User: The target is tRNA-specific adenosine deaminase from Balneolaceae.

Target sequence: MLKPYLSHMHAAIEAASAGKTPFGAAIAMGDELFVTAANNTTSLHDPTAHAEVMAIRKMGSQIQKTDLSGFTLYTTCEPCPMCASAVVWSGIGTVYYGCTIPQISTRMDQITLRSDELNRYSFRNVDWIGGVLVQDCLKLLNRYS

Starting minibinder: QPLSDEEDEALSKANEEATERALDVIEEAEEAEGDVAIEMVDKDGNTVTVSLEEFKKLFQDGLGDLNEMIEVKVIKVQ

The predicted pose of the binder on its target:
């Protein structure tokens, strides 16, 4: 298991807080932070504009590539199946998250398929690693849900 | 039930410490050669021993908010 940089999860949390949403994400390589994003579904009138999707789009645009292998995603909430699939397409091999889908589901509607189950149906394994600063992420979830 | 600013800061610090402790234990166990297990002691003195894979699953499911654990360590399995 690769060890996460807690500073990058804090950056994802700060992006969520700035956007007044429980959902924030960051993309990094090692100790270097590259992008942050928050959920923009309401502001963009786009039901697919989850924090993870926004971060992946920002990163691809910034480096002018579709292949994000070697990058790591930090996200405040476990990716739903849409976002988890976007991660697989992006080539990102490791995702650190805070709140789990079951924890999110007690507070709002959520698709309950767990992120790691996607590996059984995917052409690439992704390391889905939860528990990272989960109480800080739950604070966001409780505040903005 | 809203928390005071002092309570929020204390919980955030405890969460960060628990997360770092869990990550250090995982790293130590993964670097160890041979069979190891993880021993956890809660505030009531109850001891539970789990495999590294079981510990990783507990961590993924939110073990990082477990300020109820006062000791987590890697032990050798004979």
């Amino acid at each position: 298991m690769l060890k996460p940089y807690l500073s990058h999860m804090h950056a994802a949390i700060e992006a969520a807080s700035a956007g007044k949403t429980p959902f924030g994400a960051a993309i990094a390589m090692g100790d270097e932070l590259f992008v942050t994003a928050a959920n923009n579904t309401t502001s963009l009138h786009d039901p697919t504009a989850h924090a993870e999707v926004m971060a992946i789009r920002k990163m691809g645009s910034q480096i002018q590539k579709t292949d994000l292998s070697g990058f790591t995603l930090y996200t405040t909430c476990e990716p739903c199946p849409m976002c988890a699939s976007a991660v697989v397409w992006s080539g990102i091999g490791t995702v650190y998250y805070g709140c789990t889908i079951p924890q999110i589901s007690t507070r709002m509607d959520q698709i309950t398929l767990r992120s790691d189950e996607l590996n059984r149906y995917s052409f690439r394994n992704v390391d889905w690693i939860g528990g990272v600063l989960v109480q800080d992420c739950l604070k966001l979830l409780n505040r903005y849900s | 039930q809203p928390l005071s600013d002092e309570e929020d800061e204390a919980l955030s610090k405890a969460n960060e410490e628990a997360t770092e402790r869990a990550l250090d234990v995982i790293e130590e166990a993964e670097e160890a050669e041979g069979d190891v297990a993880i021993e956890m002691v809660d505030k009531d003195g109850n001891t539970v021993t789990v495999s590294l894979e079981e510990f990783k699953k507990l961590f993924q499911d939110g073990l990082g908010d477990l300020n109820e654990m006062i000791e987590v360590k890697v032990i050798k399995v004979q």

Model: All structures and binding effects here are predictions from computer-modelled interfaces, not measurements.

User: What does N15D+Q60E do to the binder?

Model: Asn15 in helix 1 and Gln60 in helix 2 have no assignable contacts, since the starting design does not dock reliably. With both replacements, predicted affinity is far higher, and this becomes the current lead. Asp15 hydrogen-bonds to the target backbone at Val134, Gln135 and Asp136, the start of a helix, where free NH groups probably welcome a carboxylate. Glu60 hydrogen-bonds to target Tyr97 and forms a salt bridge with Arg114. Either replacement could drive the gain.

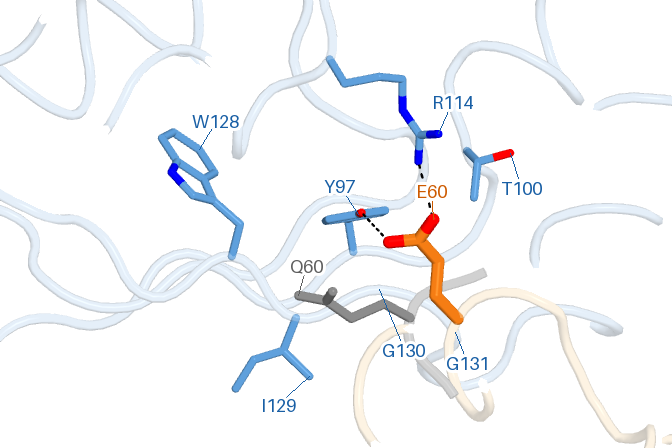
Q60E near target Tyr97, Thr100 and Arg114, with the old side chain gray, the new one orange and target residues blue. Here and below, any dashes link polar atoms that lie close in one sampled model; a bond that most other predictions lack is treated as absent in the text.

User: What about T19H+E60D?

Model: Thr19 rests against target Tyr5, Leu6 and Val132 and hydrogen-bonds to the Leu133 backbone, while binder Glu60 reaches Tyr97 and Arg114. The variant scores far below the current lead and has no dependable placement. Histidine may be too bulky, or aspartate too short.

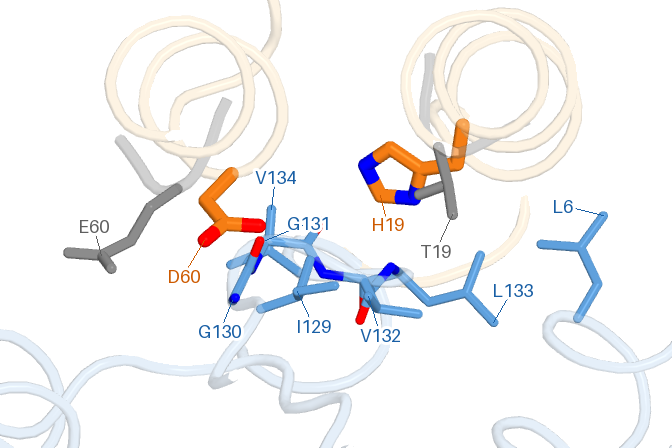
T19H+E60D overlaid on the earlier pose, near target Leu6, Gly130 and Leu133.

User: And D15Q+E30Y?

Model: Asp15 bonds to the start of the target helix, and Glu30 lies near the like-charged target Asp127. Predicted binding is reduced. Tyr30 leans on Asp127, but Gln15 keeps backbone bonding only to Gln135, and binder Thr19 loses its bond to Leu133. Those losses plausibly outweigh any relief of repulsion.

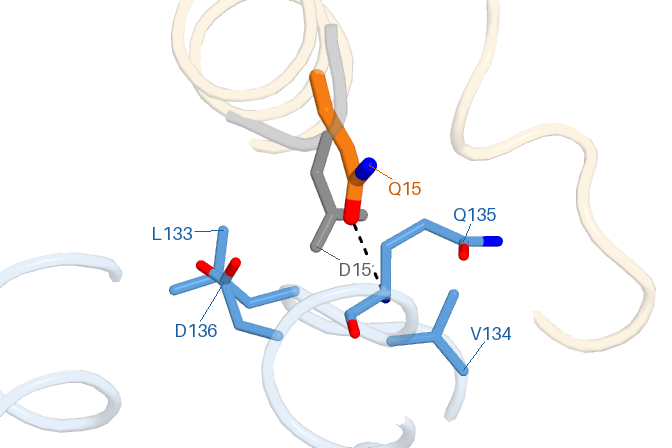
D15Q beside target Val134, Gln135 and Asp136.

User: How does E16Y+T19L fare?

Model: Glu16 hydrogen-bonds to target His10, and binder Thr19 to the Leu133 backbone. Predicted affinity is far lower, with no trustworthy docking. Both replacements put a larger, more hydrophobic group where a hydrogen bond was, so either might be responsible.

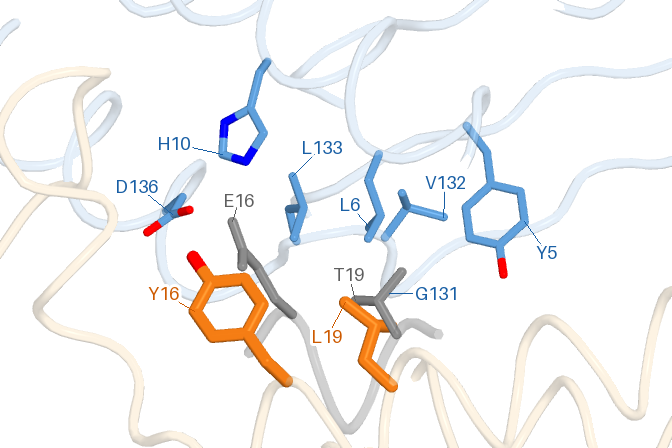
E16Y+T19L superimposed on the earlier pose, near target Leu6, His10 and Leu133.

User: What happens with D15A alone?

Model: Besides its backbone bonds, Asp15 touches target Leu133 and Gln135 and sits near the negative Asp136. Predicted binding is greatly reduced. Alanine only grazes these residues, and the binder shifts. This step isolates position 15, suggesting that its bonds are worth much more than the nearby like charge costs.

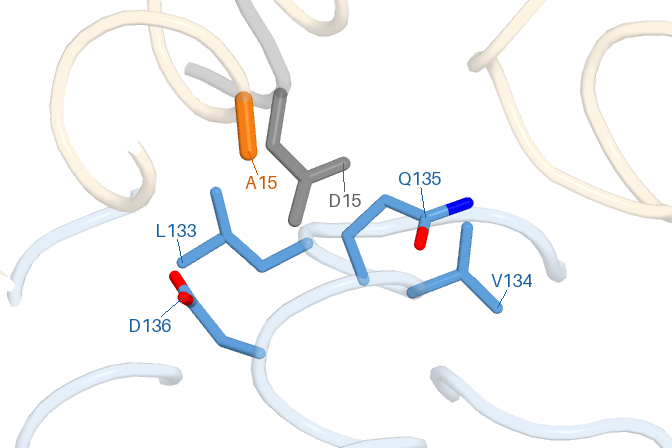
D15A beside target Leu133, Gln135 and Asp136.

User: And D15N+E16V?

Model: Asp15 holds the target backbone, while binder Glu16 contacts His10 and Leu133. This pair scores far below the current lead, and its position on the target is uncertain. Asparagine keeps aspartate's size without its charge, and valine's side chain cannot hydrogen-bond; both may contribute.

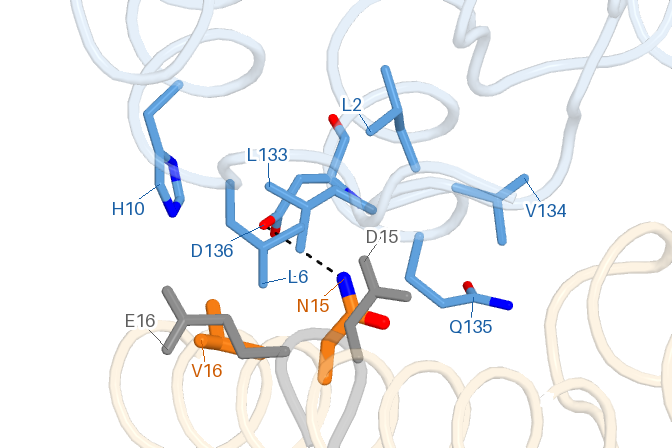
D15N+E16V near target His10, Leu133 and Gln135.

User: What does A22Y+D61E give?

Model: Neither Ala22 in helix 1 nor Asp61 in helix 2 touches the target consistently. Predicted binding is improved, and both replacements enter the current lead. Tyr22 hydrogen-bonds to the backbone of target Gly130, while Glu61 meets target Thr100 and Gln103, bonding to the latter through its own backbone. Binder Glu60 also gains a backbone-to-backbone bond with Gly131. Longer side chains seem to close a gap, though the credit cannot be divided.

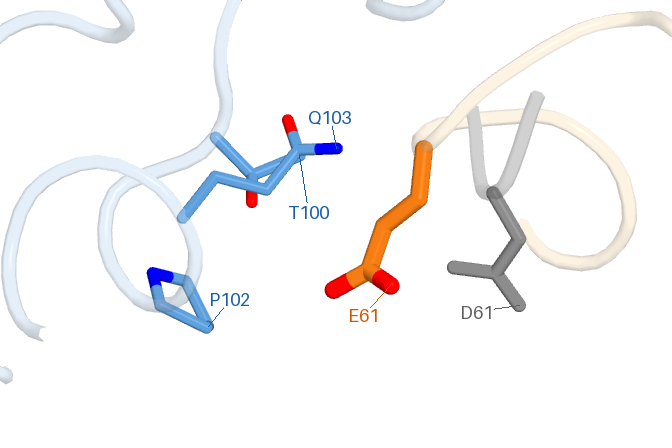
D61E near target Thr100, Pro102 and Gln103.

User: What if that position changes again, with E61F?

Model: Glu61 lies against target Thr100 and Gln103. Predicted binding is essentially unchanged, so glutamate stays. Phe61 retains those contacts and adds target Pro102, while binder Tyr22 loses its bond to Gly130. The backbone bond to Gln103 needs no particular side chain, which may explain the tolerance.

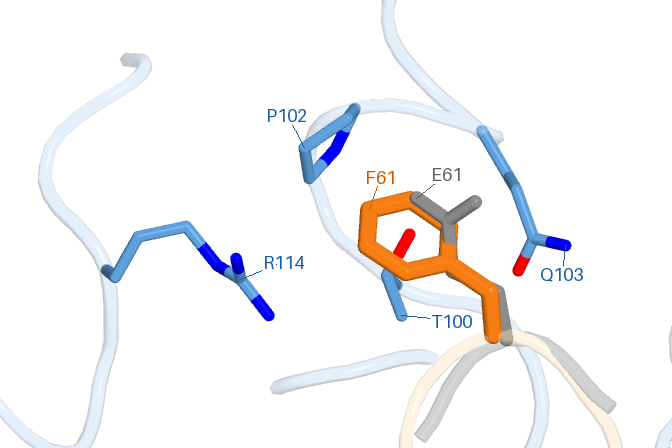
E61F near target Thr100, Pro102 and Gln103.

User: How about T19Y+L63S?

Model: Thr19 nestles against target Leu6, Val132 and Leu133, whereas Leu63, in a binder loop, just brushes Gly131. Predicted affinity is much lower. Tyr19 reaches target Pro4 and Gly131 but lacks the Leu133 backbone bond, and the binder moves; its Ser63 hardly meets Gln135. The ring probably does not fit threonine's niche, although the loop replacement may also matter.

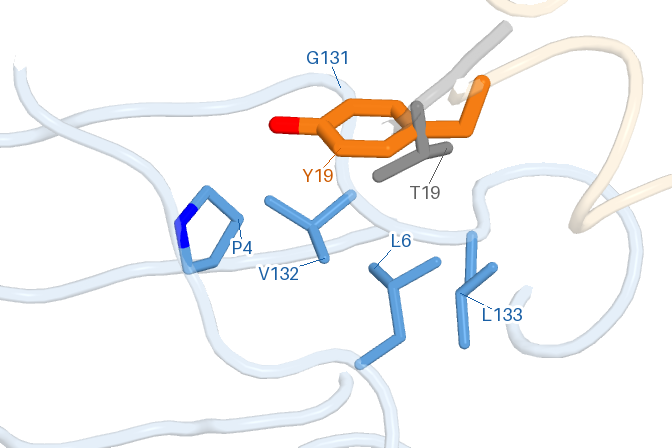
T19Y among target Pro4, Leu6, Gly131 and Val132.

User: And D15N+V48T?

Model: Asp15 bonds to the backbone of target Val134 and Gln135; Val48, in the binder's second strand, has no lasting target contact. The result scores far below the current lead. The binder repositions, and neither new residue engages the target steadily. Losing the carboxylate is the likelier cause, but Thr48 could affect the fold.

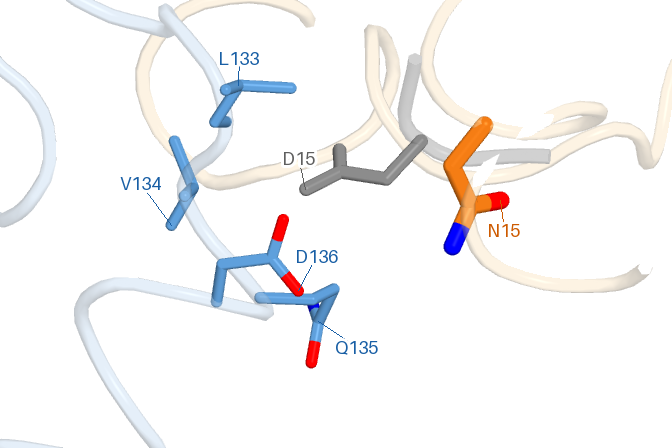
D15N beside target Leu133, Val134 and Gln135.

User: What does K56D do?

Model: Lys56 in helix 2 forms a salt bridge with target Asp127. Reversing its charge lowers predicted affinity. Asp56 finds no steady partner and the pose changes, presumably because an attraction to that acidic spot has gone.

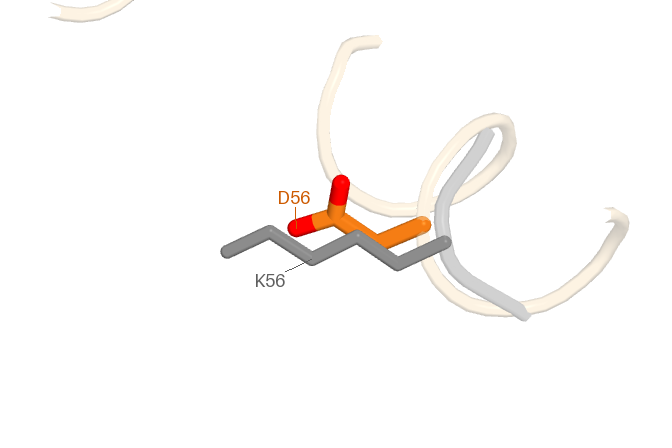
K56D with the old binder laid onto the new pose and no target residue near enough to draw.

User: What about D8E+D15N?

Model: Asp8 in helix 1 pairs with target Lys139, and Asp15 caps the target helix. Predicted binding is sharply reduced. In a shifted pose, Glu8 scarcely reaches Lys139, and Asn15 hydrogen-bonds to target Asp136 but loses the backbone bonds. Every return to asparagine has scored far lower, which points to a need for charge, though each came with another replacement.

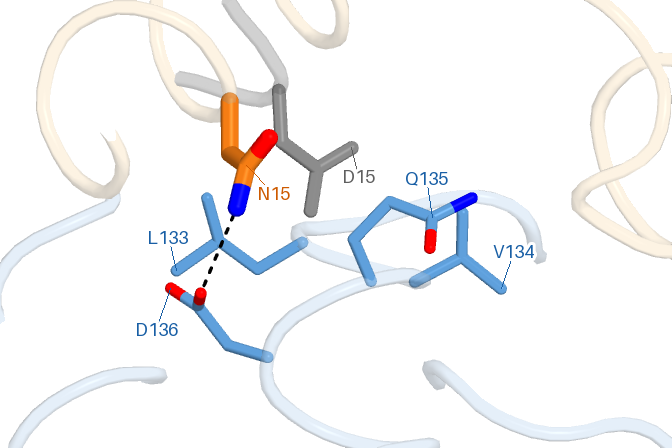
D15N beside target Gln135 and Asp136.

User: How does L23I compare?

Model: Leu23 in helix 1 sits against target Tyr5, Tyr96 and Val132. Isoleucine scores below it. Ile23 touches target Pro4 instead, binder Tyr22 loses its bond to Gly130, and binder Ile26 leaves Ile129. Branching nearer the backbone may suit this hydrophobic patch less well.

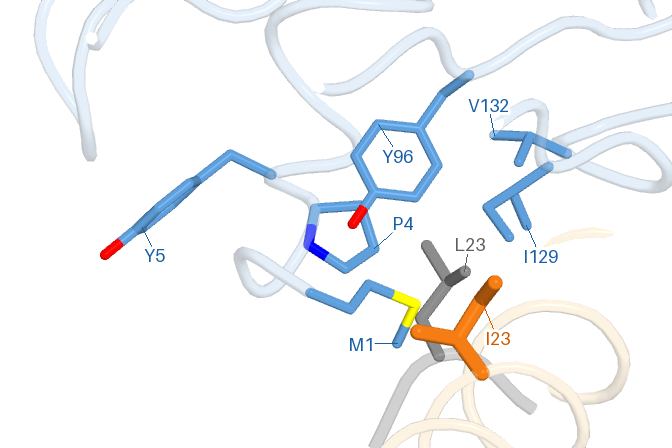
L23I near target Pro4, Tyr5, Tyr96 and Val132.

User: And S12Y?

Model: Ser12 in helix 1 hydrogen-bonds to target Asp136. With tyrosine, predicted affinity is far lower. The ring lies on target His10, the Asp136 bond disappears, and binder Asp15 trades its backbone bond at Val134 for one at Asp136. A short hydroxyl side chain apparently fits here better than a long one.

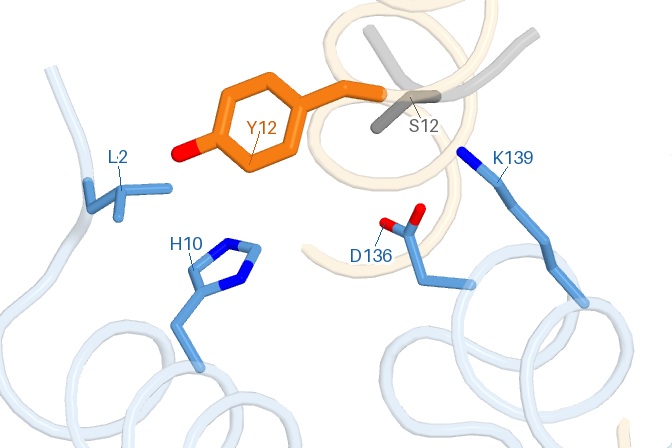
S12Y near target His10, Asp136 and Lys139.

User: What comes of E16R+Y22E?

Model: Glu16 bonds to target His10 and touches Leu133, close to the negative Asp136; binder Tyr22 bonds to the Gly130 backbone. Predicted binding is heavily reduced, and no reliable pose emerges. Arginine may be a poor partner for His10, and glutamate lacks tyrosine's reach and hydrogen-bond donor, but this step cannot separate them.

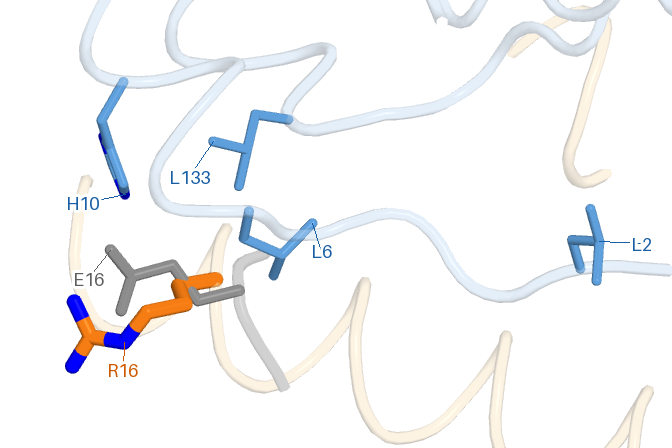
E16R near target Leu6, His10 and Leu133.

User: What does L23F do?

Model: Leu23 contacts target Tyr5, Tyr96 and Val132. Predicted affinity is higher with phenylalanine, which joins the current lead. Phe23 settles among target Met1, Lys3, Pro4, Ile129 and Val132, and as the binder shifts, its Glu16 gains contact with Leu6. The broad ring probably bridges the target's N-terminus and the Ile129 to Val132 stretch better than leucine or isoleucine can.

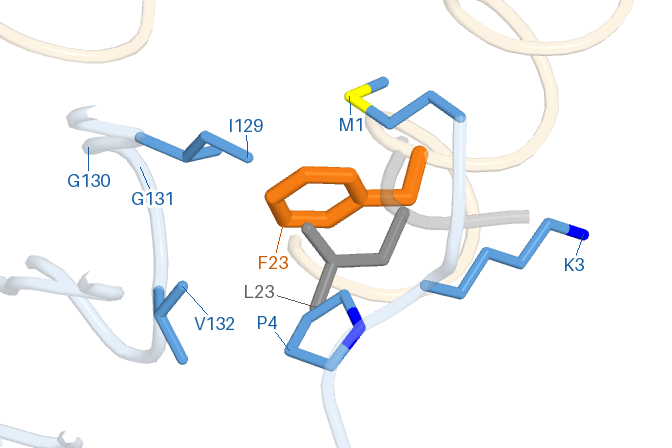
L23F among target Met1, Lys3, Pro4, Ile129 and Val132.

User: Which design is best overall?

Model: The one carrying N15D+A22Y+L23F+Q60E+D61E, which has a confidently modelled interface and far higher predicted affinity than the start.

Final sequence: QPLSDEEDEALSKADEEATERYFDVIEEAEEAEGDVAIEMVDKDGNTVTVSLEEFKKLFEEGLGDLNEMIEVKVIKVQ

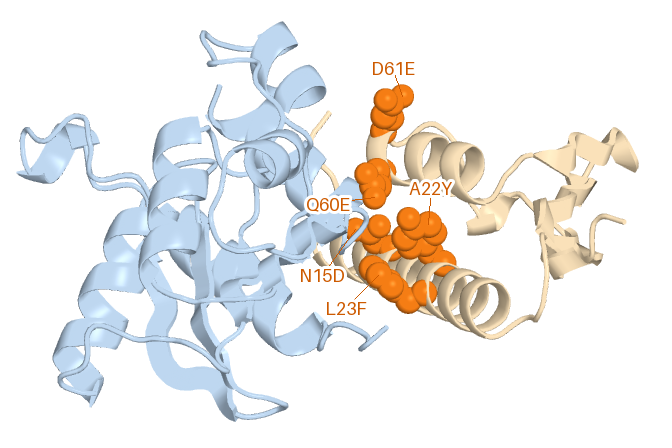
The whole final complex, with the target pale blue, the binder pale orange and side chains that differ from the start as orange spheres.

User: What does this target want from a binder?

Model: The predictions favor an interface carried mainly by helix 1. They want aspartate at 15 to cap the target helix around Gln135, and phenylalanine at 23 for the patch around Pro4 and Val132. They also favor a small serine at 12 for target Asp136. Support for binder Asp8 facing Lys139, Glu16 facing His10 and Thr19 facing the Leu133 backbone is less direct, coming from paired replacements. Binder Asp24 and Glu27 form salt bridges with Lys3 but are untested.

In helix 2, Glu60 lies against target Gly130, and position 61 accepts glutamate or phenylalanine beside Gln103. Both glutamates, like binder Tyr22, arrive in favorable pairs, so their separate worth is unknown. The predictions argue against removing the carboxylate at 15, adding bulk at 12 and probably 19, placing isoleucine at 23, or swapping Lys56 for aspartate.